# Mutating a minibinder against an archaeal transcription factor

The target is a transcription factor from Candidatus Methanomassiliicoccus intestinalis, or possibly one domain of it: MIKYKVAQLCQQDALSIIPIEKIAVDMEKTTEHLIKNGFLTENQTVMVTASKDKVIVSIYKNGRILVSGTTSKEAAEKIGREIYEIQEQKDACTSK

The starting minibinder has 86 residues: SNDSEEIDLEEFEEVLKKLAKTGSEGGEIPKELAYNFGKDLLELFEDLTVAEFAATLWNYFRFAGYKASAIVDTAIEVYKKLKEEQ

Predicted starting complex, target first:
Amino acid sequence: MIKYKVAQLCQQDALSIIPIEKIAVDMEKTTEHLIKNGFLTENQTVMVTASKDKVIVSIYKNGRILVSGTTSKEAAEKIGREIYEIQEQKDACTSK
Amino acid sequence: SNDSEEIDLEEFEEVLKKLAKTGSEGGEIPKELAYNFGKDLLELFEDLTVAEFAATLWNYFRFAGYKASAIVDTAIEVYKKLKEEQ
């Protein structure tokens, strides 16, 4: 389970999710997942950017996530955990 | 001798111009808002690359509905101001 902290950008409607240990994000798999979940998603190479319902999510290669368009820590954390679960599933072998 | 600050600015501008080809209609950006966003971003994301910083500024303002040329001009100004303060 990936551990993280949440910090609000003080002057903005934005929250950052910062993993305690940096992780390598699978940009293609993350993009596919976000599209399936109704996000308008762009793989911009340096980051994946997704939007839904005025919420904008930026996912960086080292596992940092910026969530803007909301001040809800709960909403930001839900999105962050969803993205981190993708990376954890990548590491789990389930070929039976 | 090598001037890495000029190289960083050139990369910053190239990323913005590449992204701005998909620009949208909009008004002018409040410069104080852009400066404060950039400052907070650098404080929280200390190891952000120049390309990542440029893309983040672009995405933040284009989703807010600002005009592509305004975003590019403002982002360059913000980058220069933040570098002067360091």

The site is mostly strands and adjoining loops. Binder helix 2 lies against target Leu9 and Gln12, the next loop meets target Tyr60 and Arg64, and helix 3 runs past target Met47 and Thr49. All structures and outcomes here are computed predictions, not measurements. Target residues are always marked as such; the rest are the binder's.

## Trial 1: D40V, L44V, F63D

Asp40 and Leu44 rest on target Leu9, and Phe63 covers target Thr49, Ser51 and Ile56. The predicted result is a loss of binding relative to the starting design, our baseline.

Val40 still touches target Leu9, Val44 moves to target Ile18, and Asp63 keeps only target Ile56. Trading a ring for a charge may cost packing, though the valines could contribute.

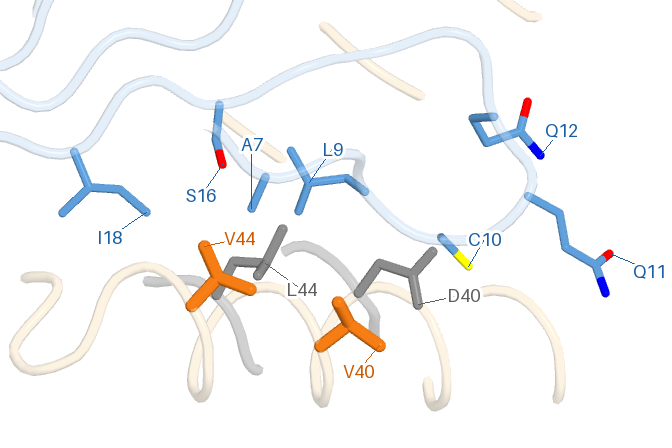
L44V and D40V near target Leu9 and Ile18, with old side chains gray, new ones orange and target residues blue. Each close-up shows one of several predicted models, with close polar atoms joined by dashes; only those that persist from model to model count as bonds in the text.

## Trial 2: E13R, D40S, A64S

Only Asp40 has a steady partner, target Leu9. Here's what these mutations do: they raise predicted affinity, so all three join the baseline.

Ser40 stays on target Leu9 and hydrogen-bonds to the backbone of target Cys10, while Leu41 and Leu44 gain packing. A small, neutral side chain plausibly suits this loop better than a carboxylate, but its effect isn't isolated.

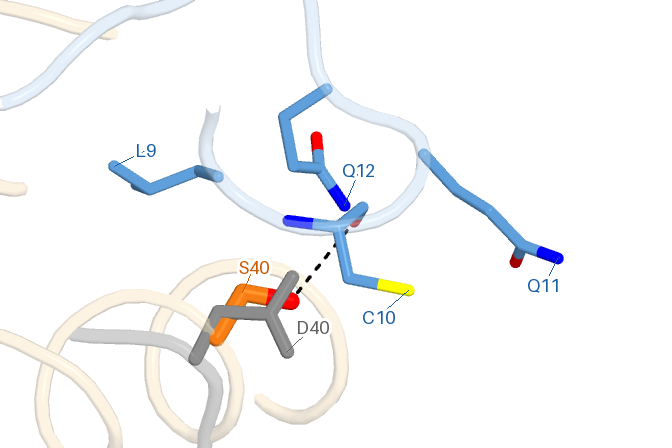
D40S beside target Leu9 and Cys10.

## Trial 3: E11H, E52W, F63V

Glu11 grazes target Thr45, Glu52 lies against target Tyr60, and Phe63 touches target Ile56. The computed effect on binding is a large reduction.

The model can't place this variant reliably, so there are no contacts to interpret. Tryptophan might crowd the interface, or valine might be too short.

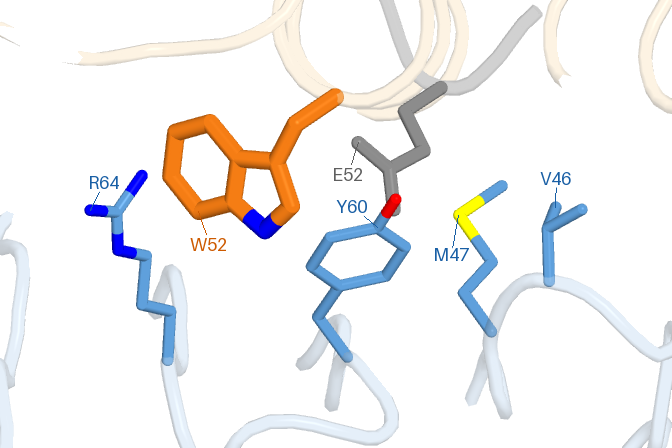
E52W near target Tyr60 and Arg64.

## Trial 4: F45M, Y60Q

Loop residue Phe45 covers target Ser16, Ile18, Tyr60, Arg64 and Leu66. The binder's own Tyr60 hydrogen-bonds to target Gln12 and leans on target Ser68. With these mutations, affinity is expected to increase, and both are carried forward.

Met45 keeps those partners except target Ile18, Gln60 hydrogen-bonds to target Ser68, and Leu41 reaches target Leu66. Flexible side chains may settle against the strands more easily than the rings.

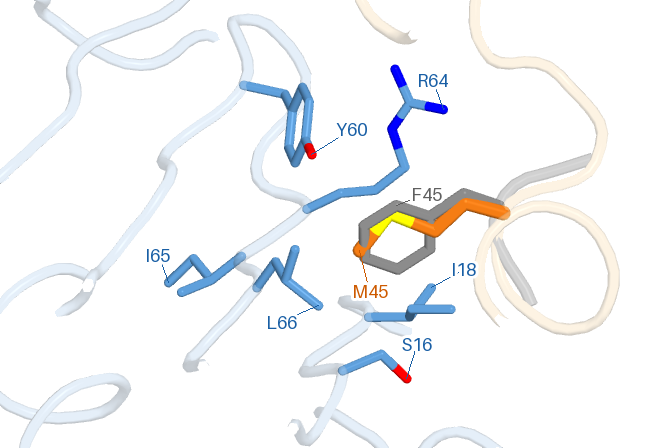
F45M among target Ser16, Tyr60, Arg64 and Leu66.

## Trial 5: N36D, Q60M, S64A

Asn36 brushes target Gln12, Gln60 bonds to target Ser68, and Ser64 has no steady partner. The model suggests that these mutations leave affinity far lower than before.

Met60 touches target Ser68 without the hydrogen bond, while the contacts at 36 and 64 are unchanged. Losing a polar partner for that hydroxyl is a likely cost, though the new charge could also matter.

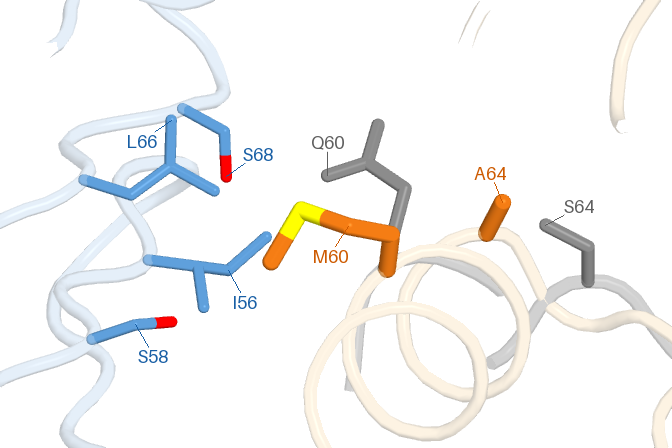
Q60M and S64A with target Ile56 and Ser68.

## Trial 6: E43Q, R62D

Glu43 skims target Cys10, and Arg62 forms a salt bridge with target Glu42. For predicted binding, the result is a heavy loss against the baseline.

No convincing bound arrangement emerges. Asp62 would put a negative charge near target Glu42, so repulsion is a reasonable suspect.

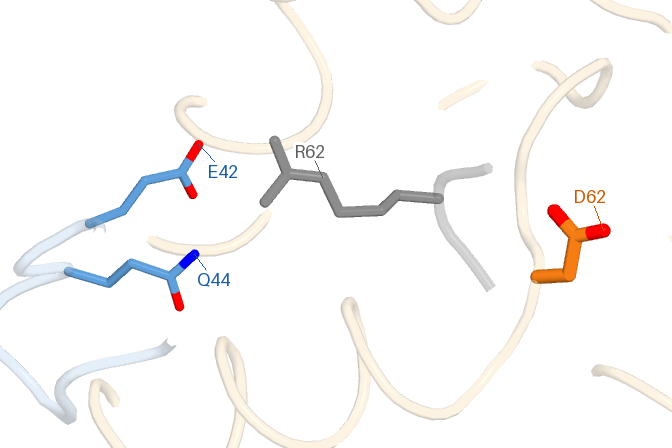
R62D laid onto the baseline pose, near target Glu42 and Gln44.

## Trial 7: F37L, D47E, N59G

Phe37 sits on target Leu9 and Gln12, Asp47 pairs with target Lys22 and Arg64, and Asn59 meets target Gln44 and Thr49. Together the mutations sharply lower modelled affinity.

Leu37 loses target Leu9, Glu47 loses the salt bridges, and Gly59 has no side chain to hydrogen-bond with. Any of these could hurt, and glycine may also loosen helix 3. Notice that preserving a charge needn't preserve its pairing.

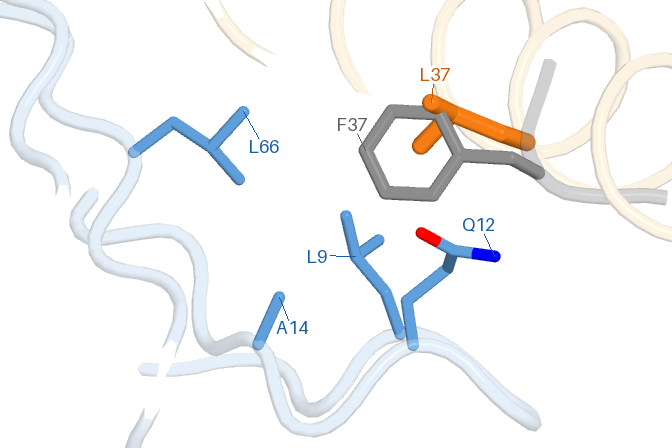
F37L near target Leu9 and Gln12.

## Trial 8: V15L, F37A, A55D

Val15 touches target Gln44, Phe37 target Leu9 and Gln12, and Ala55 target Met47. Judged against the baseline, the predicted effect is a steep reduction in binding.

The variant's placement is uncertain. Presumably alanine leaves a gap where the ring sat, and aspartate is costly to bury against target Met47.

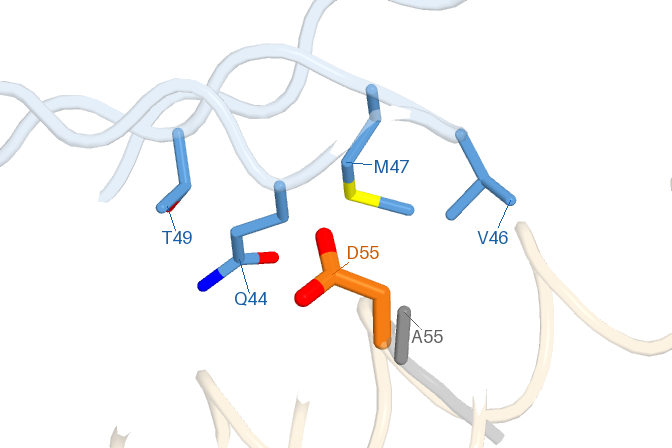
A55D laid onto the baseline pose, near target Gln44 and Met47.

## Trial 9: L44A, E52M

Leu44 contacts target Ala7, Leu9 and Ser16, while Glu52 rests on target Tyr60 and pairs with target Arg64. After these mutations, affinity is expected to decrease.

Ala44 reaches only target Leu9, and Met52 turns to target Val46. Thinner packing and the missing salt bridge are both plausible causes, and other helix 3 contacts rearrange too.

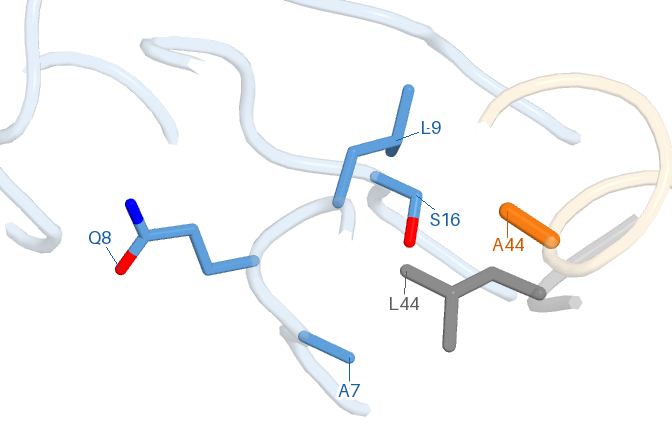
L44A near target Ala7, Leu9 and Ser16.

## Trial 10: I7F, M45F

Ile7 has no steady target contact, and Met45 lies among target Ser16, Tyr60, Arg64 and Leu66. The model puts affinity lower than before.

Phe45 regains target Ile18, but both it and Leu41 lose target Leu66. This partial reversal of trial 4 suggests methionine fits better, although Phe7 could be affecting the fold.

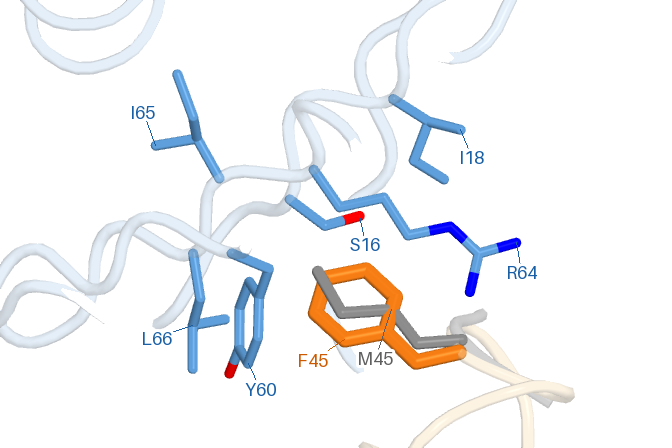
M45F among target Ile18, Tyr60, Arg64 and Leu66.

## Trial 11: F37V, L44M, Q60N

Phe37 and Leu44 share target Leu9, and Gln60 bonds to target Ser68. The computed result for binding is a large loss.

Val37 keeps its partners, Met44 swaps target Ser16 for target Gln8, and the shorter Asn60 bonds to target Gln12 instead. Leu41 and Met45 both leave target Leu66, so the binder may sit less snugly.

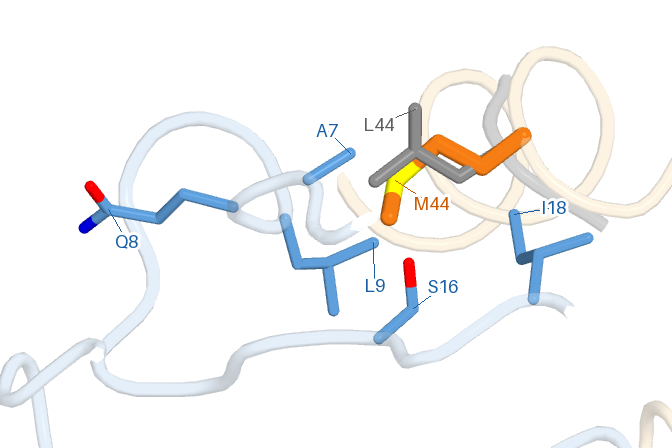
L44M near target Gln8, Leu9 and Ser16.

## Trial 12: F37Y, L44Y, T56L

Phe37 and Leu44 lie against target Leu9, while Thr56 hydrogen-bonds to target Tyr60. These mutations greatly lower predicted affinity.

The model finds no dependable complex. Leucine cannot make threonine's hydrogen bond, and the tyrosines may overfill the space around target Leu9.

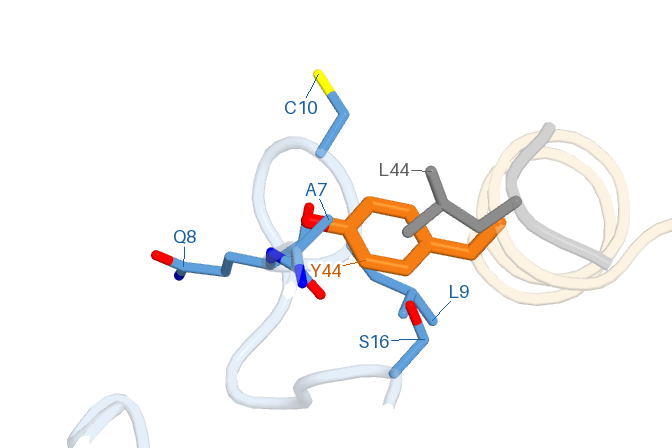
L44Y laid onto the baseline pose, near target Ala7, Leu9 and Ser16.

## Trial 13: S40R, E52K

Ser40 bonds to the backbone of target Cys10, and Glu52 pairs with target Arg64. The modelled effect on binding is a severe reduction.

Without a trustworthy structure, the reasons are guesses: Lys52 may repel target Arg64, and arginine may not fit where serine does.

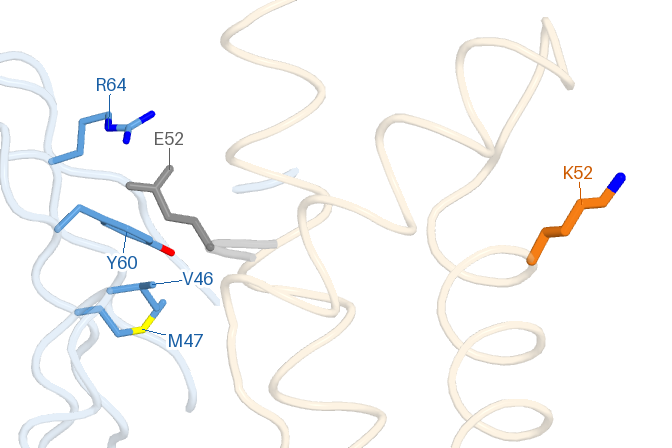
E52K laid onto the baseline pose, near target Tyr60 and Arg64.

## Trial 14: T22K, L44V, A55L

Thr22 has no steady partner, Leu44 touches target Ala7, Leu9 and Ser16, and Ala55 meets target Met47. Affinity is expected to increase, and this variant becomes the baseline.

From helix 1, Lys22 takes over Arg62's salt bridge to target Glu42. Val44 keeps target Leu9 and Ser16, and Leu55 spans target Gln44 and Met47. Trp58 gains target Thr49, while Asn59 switches its hydrogen bond from target Gln44 to the backbone of target Val57.

Similar helix 3 changes accompany the loss in trial 9, so Lys22's pairing and Leu55's larger nonpolar surface seem likelier explanations, though neither is tested alone.

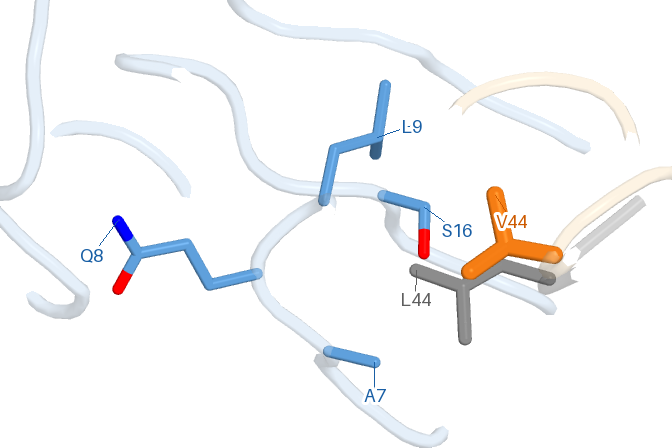
L44V near target Ala7, Leu9 and Ser16.

## Trial 15: D3N, K21E, R62K

Asp3 and Lys21 lack steady contacts, and Arg62 now just grazes target Leu40, Thr49, Ala50 and Ser51. The model suggests affinity ends up lower.

Lys62 holds no lasting contact, Trp58 leaves target Thr49, and Phe63 leaves target Leu40. Arginine may help position its neighbours even without its salt bridge.

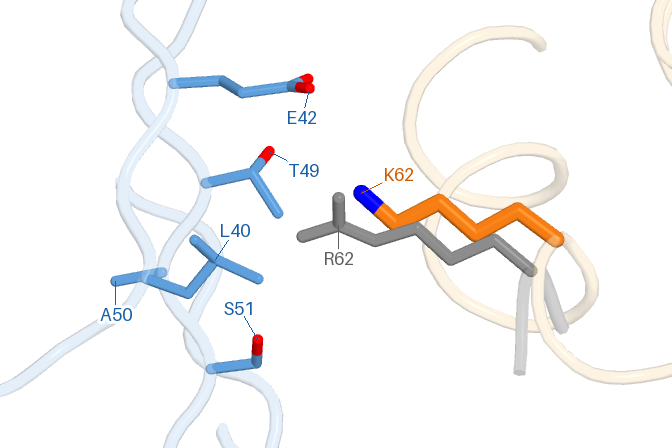
R62K near target Leu40, Glu42 and Thr49.

## Trial 16: E43K, E52M, Q60R

Glu43 brushes target Cys10, Glu52 rests on target Tyr60, and Gln60 bonds to target Ser68. Predicted binding shows a loss relative to the baseline.

Lys43 has no steady partner, Met52 again turns to target Val46, and Arg60 only skims target Ile56 and Ser68. The missing hydrogen bond may matter, as in trials 5 and 11.

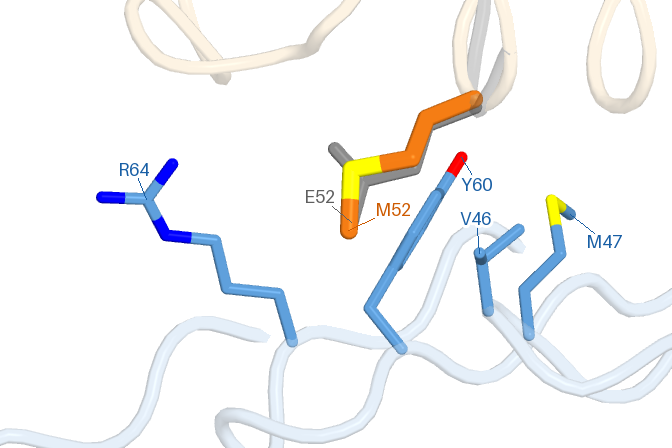
E52M near target Val46 and Tyr60.

## Trial 17: L48M, R62K

Leu48 lies on target Tyr60, and Arg62 sits loosely near target Thr49. This pair lowers computed affinity.

Met48 keeps its partner and Lys62 grazes target Glu42, but Trp58 again loses target Thr49, and Asn59 gives up its backbone bond. The repetition casts suspicion on R62K without isolating it.

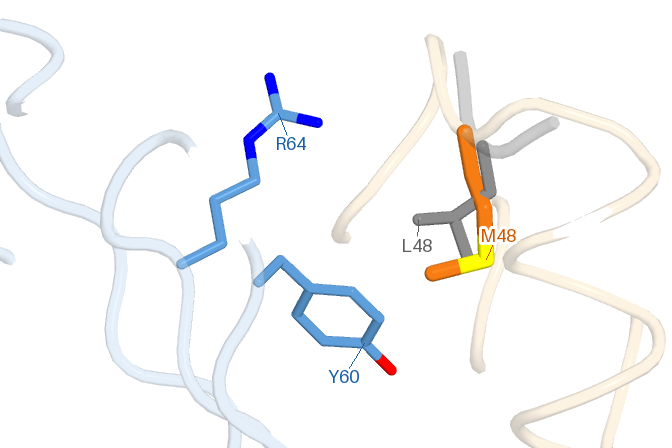
L48M beside target Tyr60 and Arg64.

## Trial 18: D3N, E25K, A34V

None of Asp3, Glu25 and Ala34 steadily touches the target. The predicted effect on binding is about neutral, so the baseline stays.

The replacements also remain off the interface, which probably explains the result. Phe37 picks up target Ala14 without evident benefit.

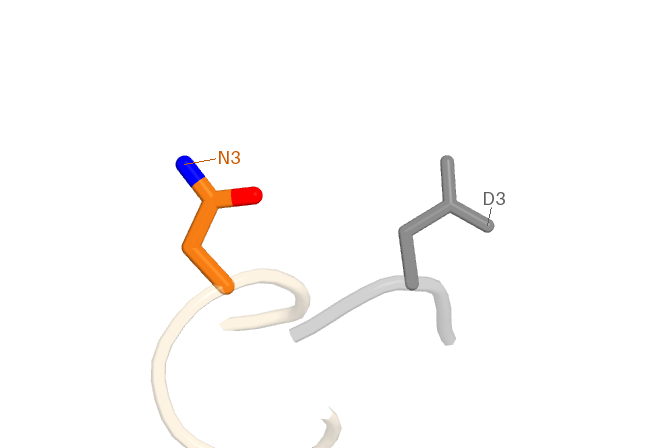
D3N with the old binder laid onto the new pose and no target residue close enough to draw.

## Trial 19: F37V, L55R, R62L

Phe37 covers target Leu9, Gln12 and Leu66, Leu55 spans target Gln44 and Met47, and Arg62 skims the area around target Thr49. With these mutations, affinity is expected to fall sharply.

The binder shifts. Arg55 adds a hydrogen bond to target Gln44, but Val37 keeps only target Gln12, Leu62 has no steady partner, and Trp58 and Asn59 lose packing. The new bond apparently can't make up for that.

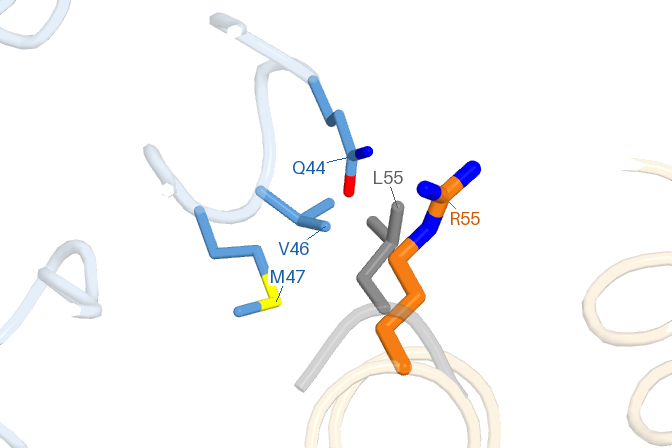
L55R near target Gln44 and Met47.

## The design with E13R, T22K, D40S, L44V, F45M, A55L, Y60Q and A64S

The best design comes from trial 14 and includes the mutations of trials 2 and 4. It is predicted to bind far better than the start, with a confidently modelled interface.

Its sequence is: SNDSEEIDLEEFREVLKKLAKKGSEGGEIPKELAYNFGKSLLEVMEDLTVAEFALTLWNQFRFSGYKASAIVDTAIEVYKKLKEEQ

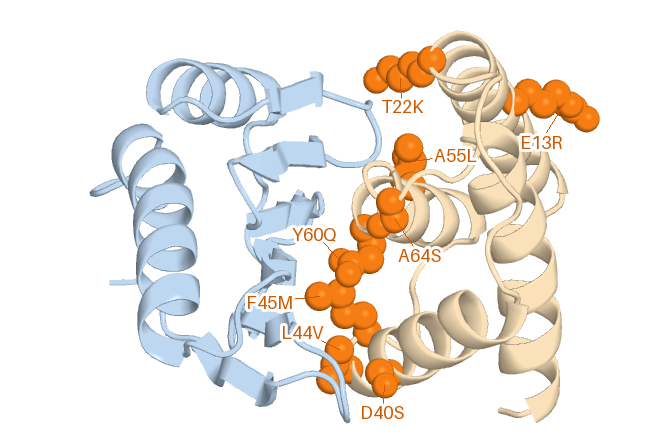
The final complex, with the target pale blue, the binder pale orange and side chains that differ from the start as orange spheres.

So what does this target want? Every trial combines mutations, so preferences at single positions are inferences.

Around target Leu9 and Leu66, the predictions favor nonpolar packing from Phe37, Leu41, valine or leucine at 44, and a flexible Met45. Beside these, they favor a small Ser40 that can bond to the target backbone. Around target Tyr60 and Arg64, they favor keeping acidic Asp47 and Glu52, nonpolar Leu48 and the hydroxyl of Thr56.

Further along, the favored arrangement has Leu55 on target Met47, Trp58 on target Thr49, and Phe63 on target Leu40 and Ser51. Amides supply hydrogen bonds, Asn59 to target Val57 and Ser58 and Gln60 to target Ser68. A positive charge, here Lys22, faces target Glu42, with Arg62 retained nearby.

The predictions argue against replacing Phe37, putting alanine or tyrosine at 44, placing acids at 55, 62 or 63, removing the acid at 52, or giving up the hydrogen bond to target Ser68.